Antibody variants against Flavobacterium CsgE

An antibody aimed at this site on CsgE, a curli production assembly/transport component from Flavobacterium, faces mixed chemistry. Aromatic and aliphatic side chains lie among arginines and acidic residues, and covering a greasy patch can also strip water from the charges beside it. All structures and binding effects described here are computed, and none is an experimental measurement.

Target sequence: MRGIITDDTKTKMGKDFYDRYYYKYNDIGINADKIVTIGEEYSFARNTAITVSIDNEVIYEFLARPDDEFLDAVAEESVNATFTYLKEKEKERKYFTQY

Starting antibody Fv: VH: QVQLVQSGAEVKKPGASVKVSCKASGYTFTFYYINWVRQAPGQGLEWMGWIDAFDGDTDYAQKVQGRVTMTADTSTSTAYMDLRSLRSDDTAVYYCARNNLTVVFITMVVWGQGTTVTVSS VL: DIVMTQTPLSLSVTPGQPASISCKSSQSLRFSDRHRLLYWYLQKPGQPPQLLIYEASNRHSGVPDRFSGSGSGTDFTLKISRVEAEDVGIYYCMQSRQSPYTFGQGTKVEIK

Predicted starting complex, target first:
């Protein structure tokens, strides 16, 4: 089963990030059977954090900003972080299943 | 590569004002917050406030509220801290410091070199 | 305001020996299950402060693994497993749980 990206965001800015992440995720062709969740959390002052999670573990997060250049930069970085995470988890699975 | 370069030392009399600049380079200025922290001679660190370089929003420490104005000029990638009605106990080294994108609470990661402000009669 | 209390205020260490610095806050620094808003800085002589540990236990990029942070709620510790000459300076804890953000008094670490 291919990966699914769930949109748990609450704001327009969160949705804008989700759309960018979704496009970039599919563009690089990540082939994993994990569910990715894009969420939002309260932070300081009137700011929110956007989170990228797999198996209830936050693997990437950032302070959200309503700026197209910013959202594009963090979407790319977060997809790369997702790829790195999934590669590390595949290595760990192989190591432990040998024992 | 990422740098914060501050303006030079200042000597002021009580009652005057000082405006310290913090020039950013090597990154997208509007993505980050700039904090201001001061250190009196032989003393510890005191947080003064932050400014959001994106929209100019600020949070000031209550101790300096009413005397401080922090601004950001996106065209020159420069943050400013203006402290008014100076007193002798405002004598300190003043630092600017930038946060990180992926630490979702305020931190002070990249620091300027510091600006010495001396207030004496 | 959240008061940050460091102990000891001064520490003289033989090179290669461990060091431990305590930081206690007047209020909990826990923001959530994932976030404890406690930070450690080192200020070497003549330099601006530099970040060592963020959110209680995470080493900043480039910080040697001989530095470690731990703690919960109001009681936090910075440990240096083997003190080196380059570790000399003043160590500060800082909280960003509540504005104004506040620092401990500092702990001066020197080599004897």
């Amino acid at each position: 089963m291919r990966g699914i990206i769930t949109d748990d965001t609450k704001t327009k800015m969160g949705k804008d990030f989700y759309d960018r992440y979704y496009y970039k995720y599919n563009d690089i062709g990540i082939n994993a059977d994990k569910i990715v969740t894009i969420g939002e959390e309260y932070s300081f002052a009137r700011n929110t954090a956007i989170t990228v999670s797999i198996d209830n573990e936050v693997i990437y997060e950032f302070l959200a900003r309503p700026d197209d250049e910013f959202l594009d930069a963090v979407a790319e970085e977060s997809v790369n972080a997702t790829f790195t995470y999934l590669k590390e988890k595949e290595k760990e699975r192989k190591y432990f299943t040998q024992y | 590569q990422v740098q914060l370069v501050q303006s030079g030392a200042e000597v002021k009399k009580p009652g005057a004002s000082v405006k310290v600049s913090c020039k950013a380079s090597g990154y997208t200025f509007t993505f980050y917050y700039i904090n201001w922290v001061r250190q009196a001679p032989g003393q510890g660190l005191e947080w003064m406030g932050w400014i959001d370089a994106f929209d100019g929003d600020t949070d000031y420490a209550q101790k300096v509220q009413g005397r401080v104005t922090m601004t950001a000029d996106t065209s020159t990638s420069t943050a400013y801290m203006d402290l008014r009605s100076l007193r002798s106990d405002d004598t300190a080294v003043y630092y600017c410091a930038r946060n990180n994108l992926t630490v979702v609470f305020i931190t002070m990661v990249v620091w300027g070199q510091g600006t010495t402000v001396t207030v004496s009669s | 305001d959240i008061v940050m209390t460091q102990t000891p205020l001064s520490l003289s260490v033989t090179p290669g020996q461990p060091a431990s610095i305590s930081c206690k806050s007047s209020q909990s620094l826990r923001f959530s299950d994932r976030h404890r808003l406690l930070y450690w800085y080192l200020q070497k002589p003549g330099q601006p402060p530099q970040l060592l540990i963020y959110e209680a236990s995470n080493r900043h990029s480039g910080v040697p693994d001989r530095f470690s942070g731990s703690g919960s709620g109001t009681d936090f510790t910075l440990k240096i497993s083997r003190v080196e000459a380059e570790d000399v300076g003043i160590y500060y804890c800082m909280q960003s749980r509540q504005s104004p953000y506040t620092f401990g008094q500092g702990t001066k670490v020197e080599i004897k």

Numbering is sequential along each chain. Antibody residues carry VH or VL, and residues without a prefix belong to the target. Each candidate is built on and compared with the current lead, initially the starting antibody.

The first candidate combines VH Y33P in CDR-H1 with VH L101P in CDR-H3, and predicted affinity decreases. Proline gives up the tyrosine's packing against F44 and L63 and its hydrogen bond to N47. VH P101 keeps a backbone hydrogen bond with L63 but no longer reaches F70. Either loss could be responsible.

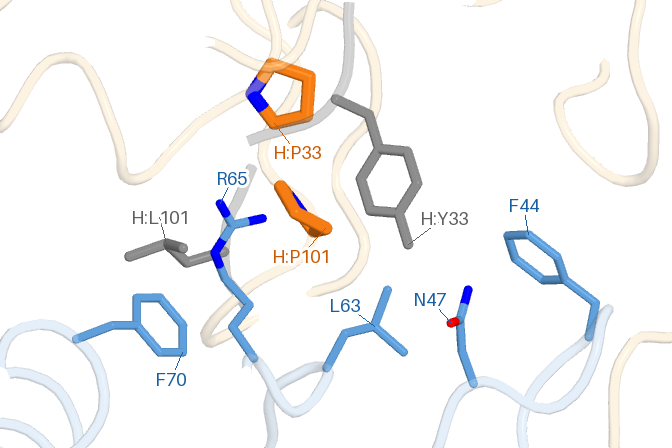
VH Y33P and VH L101P near F44, N47, L63 and F70, with old side chains gray, new ones orange and target residues blue. These views use one predicted model apiece and draw its polar contacts as dashes; the discussion ignores those that don't recur across predictions.

Pairing VH Y33F with VL F31Y in CDR-L1 is expected to hurt greatly. One mutation removes a hydroxyl near N47, while the other adds one to a ring lying against Y42 and S43. The complex cannot be modelled reliably, and the two effects cannot be separated.

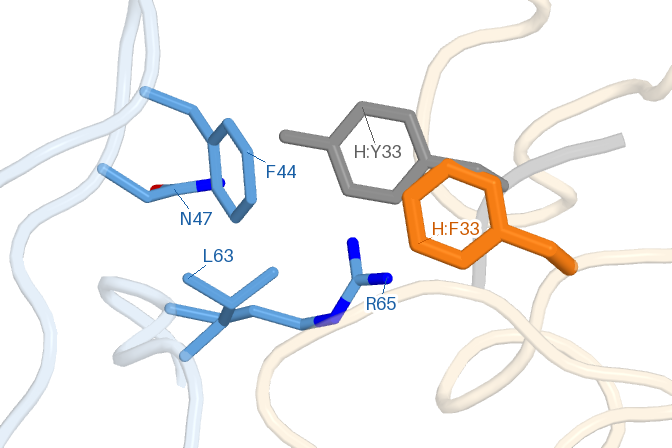
VH Y33F beside F44, N47, L63 and R65.

VH T102Y, in CDR-H3, is predicted to diminish binding sharply. The threonine rests against Y60. A much larger ring may not fit there, though no dependable structure is available to check this.

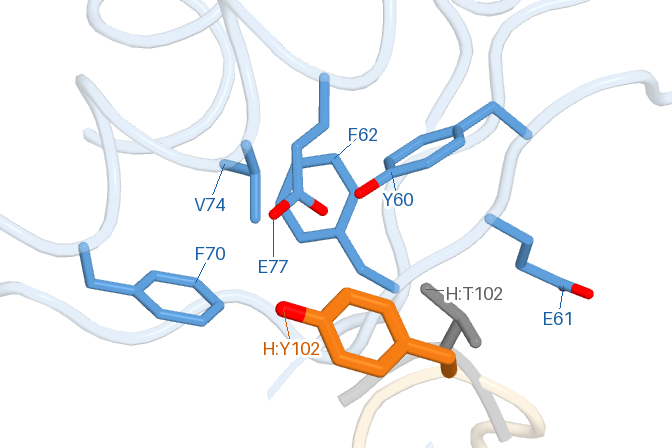
VH T102Y with Y60, E61, F62 and F70.

With VH F31Y in CDR-H1 and VH D52P in CDR-H2, predicted affinity decreases steeply. In the current lead, VH F31 lies against E69 and F70, and VH D52 forms a salt bridge with R65. The new arrangement is uncertain, but proline cannot supply that charge and might also distort the loop.

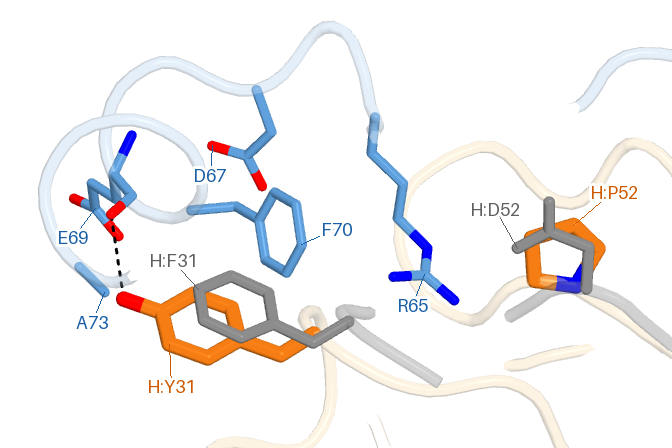
VH F31Y and VH D52P around R65, D67, E69 and F70.

The CDR-H3 mutations VH F105S and VH I106Y are expected to hurt badly. The original residues cover S43 and F44, respectively. Shrinking one while enlarging its neighbor plausibly spoils the fit to this strand, although the antibody's placement is too uncertain to tell.

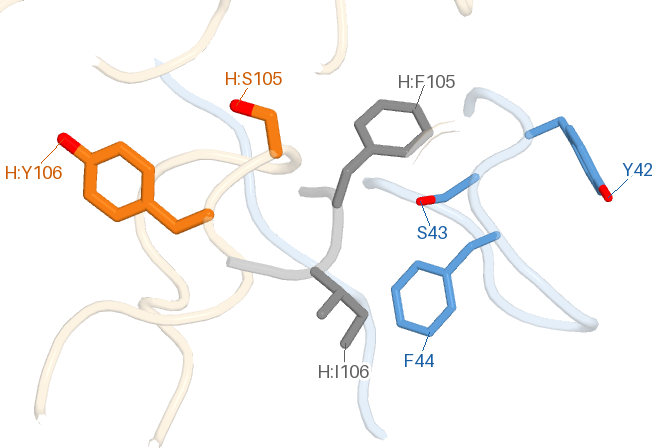
VH F105S and VH I106Y overlaid on the current lead's pose, near Y42, S43 and F44.

For VH F31P alone, predicted affinity decreases greatly, and no reliable binding mode emerges. Proline removes the ring that meets E69 and F70. It also constrains a backbone that hydrogen-bonds to R65, so both packing and loop shape may suffer.

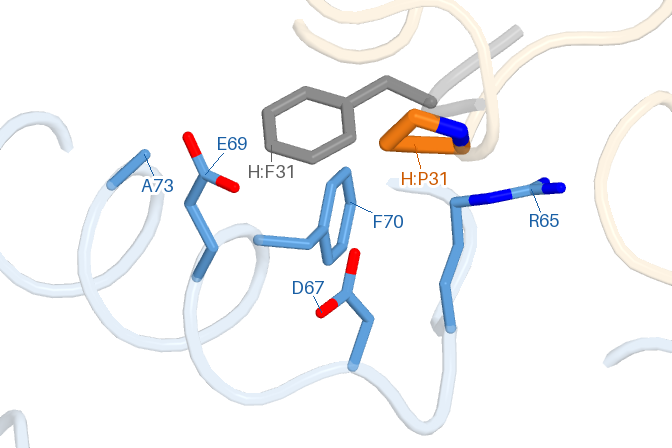
VH F31P superimposed on the current lead's pose, with R65, E69 and F70.

VH L101F with VH F105H leaves predicted affinity about the same. VH F101 extends from F70 to A73, V74 and E77 but loses the backbone hydrogen bond with L63. VH H105 contacts F44 where the phenylalanine contacted S43. Gains and losses appear to cancel, and the current lead stays.

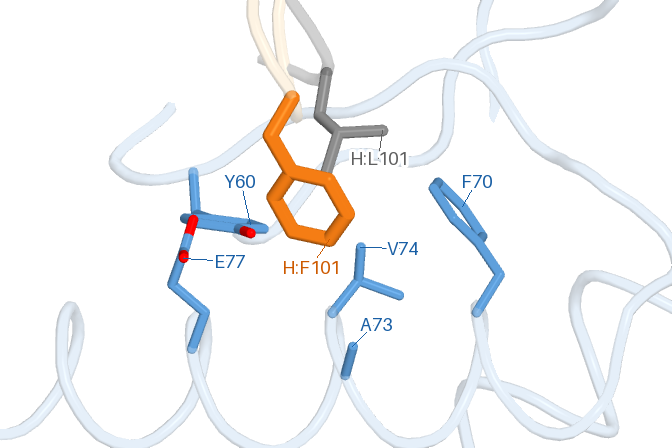
VH L101F facing F70, A73, V74 and E77.

VH Y33F with VH L101I is predicted to boost binding. VH F33 loses the hydrogen bond to N47, keeps F44 and L63, and adds packing against R65. Isoleucine preserves leucine's contacts with L63 and F70. A purely nonpolar ring may suit this patch, though neither mutation is tested alone. Both enter the current lead. The result also casts suspicion on VL F31Y in the earlier pairing.

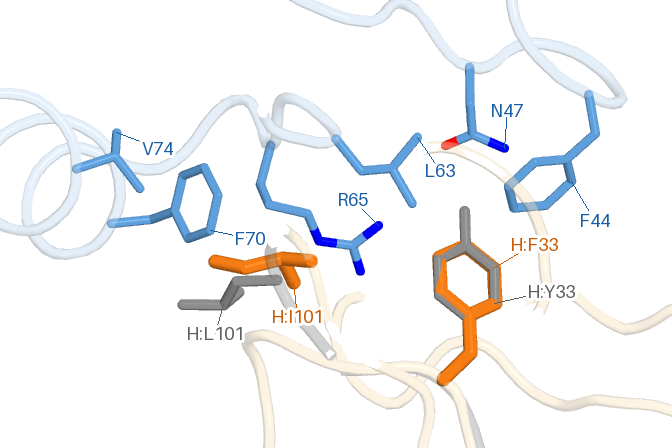
VH Y33F and VH L101I among F44, N47, L63, R65 and F70.

When VH I106R is combined with VL R34Y in CDR-L1, predicted affinity decreases sharply. VH I106 offers F44 a nonpolar surface, while VL R34 forms salt bridges with E41 and E61 and leans on V58. There is no trustworthy model of the variant, but adding charge beside a phenyl ring and removing it from the glutamates could both be costly.

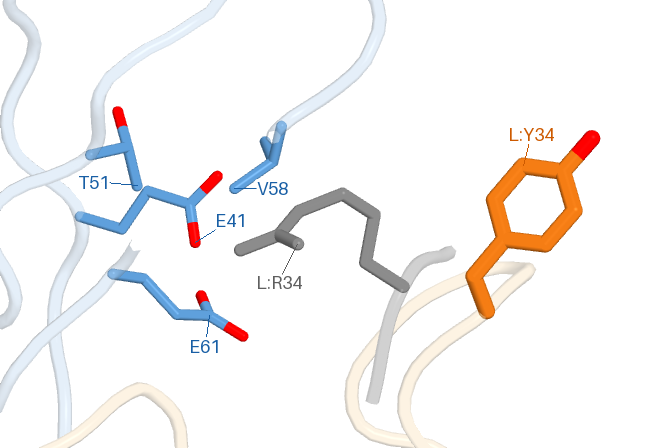
VL R34Y placed on the current lead's pose, beside E41, V58 and E61.

VH I101L with VH I106M is expected to help. The restored leucine retains the backbone hydrogen bond and the F70 contact, and also packs against L63 and R65. Methionine stays on F44, where its flexible chain may settle more easily than branched isoleucine, and VH F31 gains contact with D67. The benefit belongs to the pair, and both are carried forward.

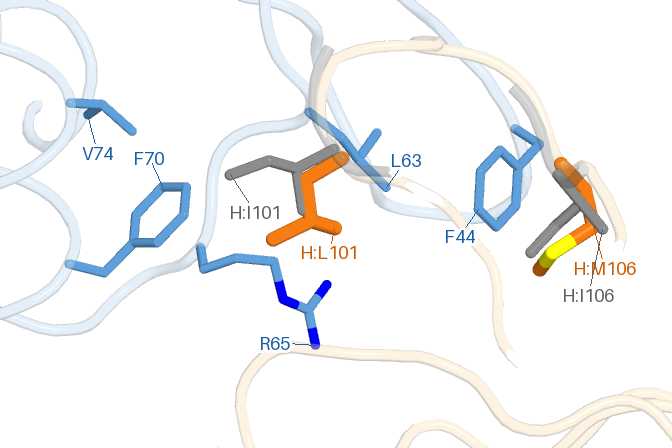
VH I101L and VH I106M with F44, L63, R65 and F70.

With VH F31W, predicted affinity increases. Tryptophan keeps the backbone hydrogen bond to R65 and the packing against D67 and F70, while adding contact with E69 and a hydrogen bond to D67. Its broad ring carries an NH donor, which seems well matched to a spot both aromatic and acidic. This candidate becomes the current lead.

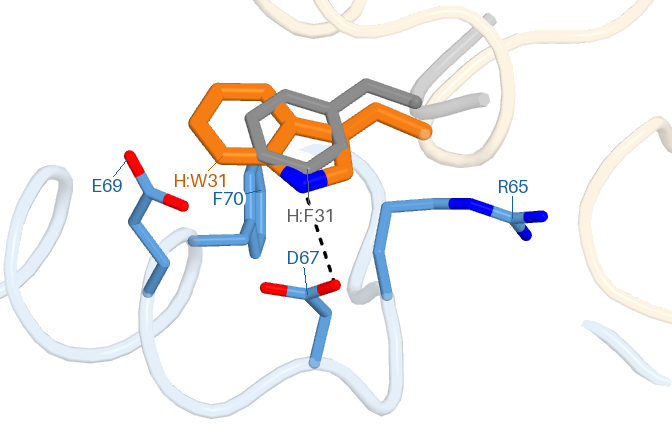
VH F31W against R65, D67, E69 and F70.

Together, VH L101I and VL R34N are predicted to diminish binding greatly. Isoleucine now holds only F70, losing the backbone bond to L63. The short, neutral asparagine makes no lasting contact, and VL D33 ends up near the like-charged E41. Since VH I101 appears in an earlier favorable candidate, the lost salt bridges are the likelier cause.

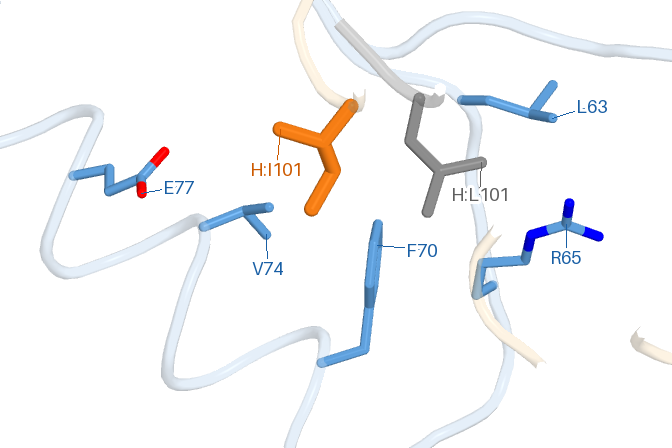
VH L101I near L63, R65 and F70.

VH W31N plus VH V104K in CDR-H3 is expected to hurt severely. Asparagine lacks the broad surface that covers D67, E69 and F70. Lysine brings a long, charged chain to the place where valine fits against A49, E61 and F62. Lost packing and crowding are both plausible, but the modelled complex is too uncertain to confirm either.

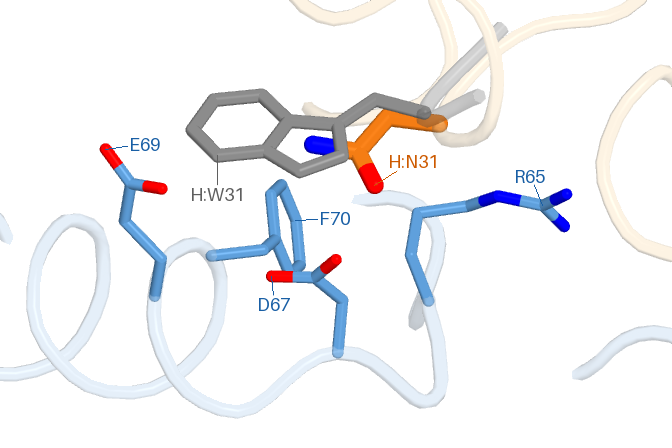
VH W31N overlaid on the current lead's pose, with R65, D67, E69 and F70.

VH F33V with VL R34K brings a large decrease in predicted affinity. Valine only grazes F44, whereas the ring spans F44, L63 and R65. Lysine merely brushes V58 and makes neither salt bridge. Positive charge alone may therefore be insufficient without arginine's reach and broad guanidinium group.

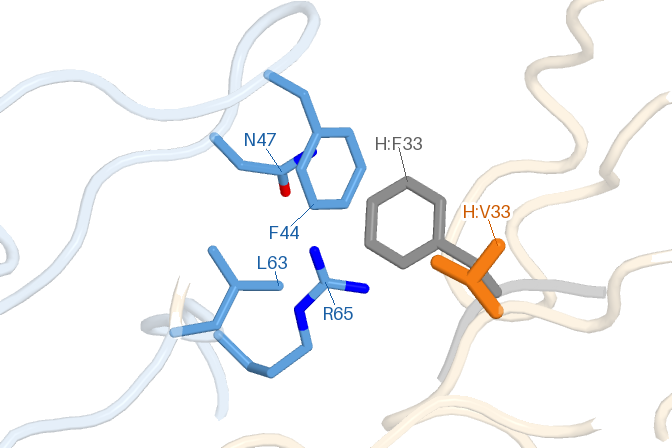
VH F33V beside F44, L63 and R65.

VH D52N with VH F105L is predicted to diminish binding. Neutral asparagine loses the salt bridge to R65 and only skims N47. Leucine trades S43 for Y42, F44 and L63, while VH F33 loses its hold on F44 and L63. The new contacts apparently fail to make up for those lost.

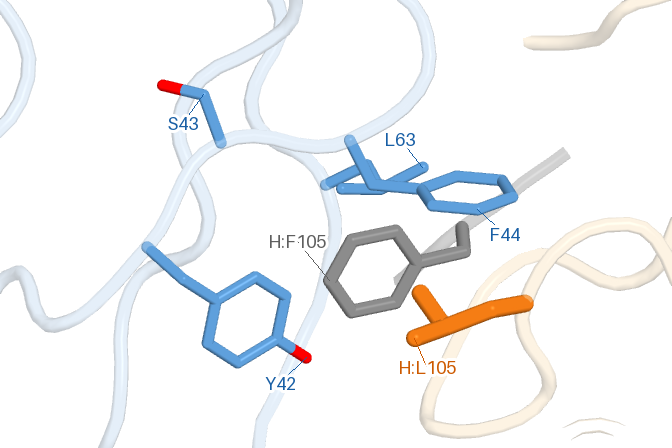
VH F105L among Y42, S43, F44 and L63.

The best design overall carries VH F31W, VH Y33F and VH I106M relative to the start. Its interface is modelled with confidence, and its predicted affinity is far higher than the starting antibody's.

Final sequence: VH: QVQLVQSGAEVKKPGASVKVSCKASGYTFTWYFINWVRQAPGQGLEWMGWIDAFDGDTDYAQKVQGRVTMTADTSTSTAYMDLRSLRSDDTAVYYCARNNLTVVFMTMVVWGQGTTVTVSS VL: DIVMTQTPLSLSVTPGQPASISCKSSQSLRFSDRHRLLYWYLQKPGQPPQLLIYEASNRHSGVPDRFSGSGSGTDFTLKISRVEAEDVGIYYCMQSRQSPYTFGQGTKVEIK

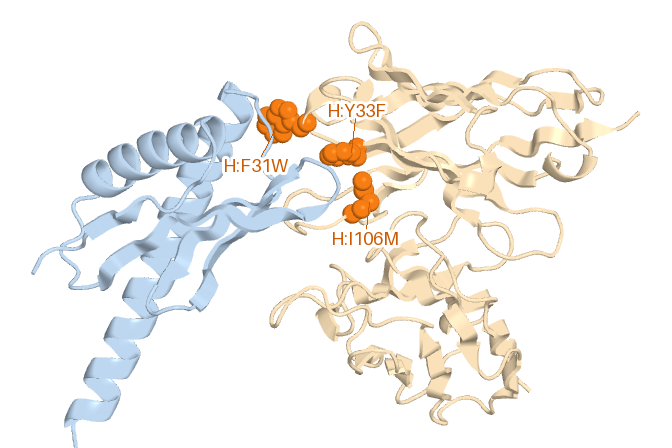
The final complex, with CsgE pale blue, the antibody pale orange and side chains that differ from the start as orange spheres.

The predictions favor a binder that covers F44, L63 and F70 with nonpolar surface while pairing with the surrounding charges. The clearest preference is for VH W31, a large ring able to donate a hydrogen bond near D67. Paired mutations support an aromatic VH F33 and a flexible, nonpolar VH M106 at F44. In CDR-H3, the favored design keeps aliphatic VH L101 and VH V104, with backbone hydrogen bonds to L63 and S43, and aromatic VH F105 against S43.

For the charges, the predictions favor acidic VH D52 opposite R65 and VL R34 bridging E41 and E61. VH D57 pairs with R46, and VH W50 and VH F54 add packing, though these three are never varied. The models argue most directly against proline at VH position 31 and tyrosine at VH position 102. With less certainty, because the mutations come in pairs, they also discourage shrinking the ring at VH position 33, putting charge at VH positions 104 or 106, and giving up the salt bridges.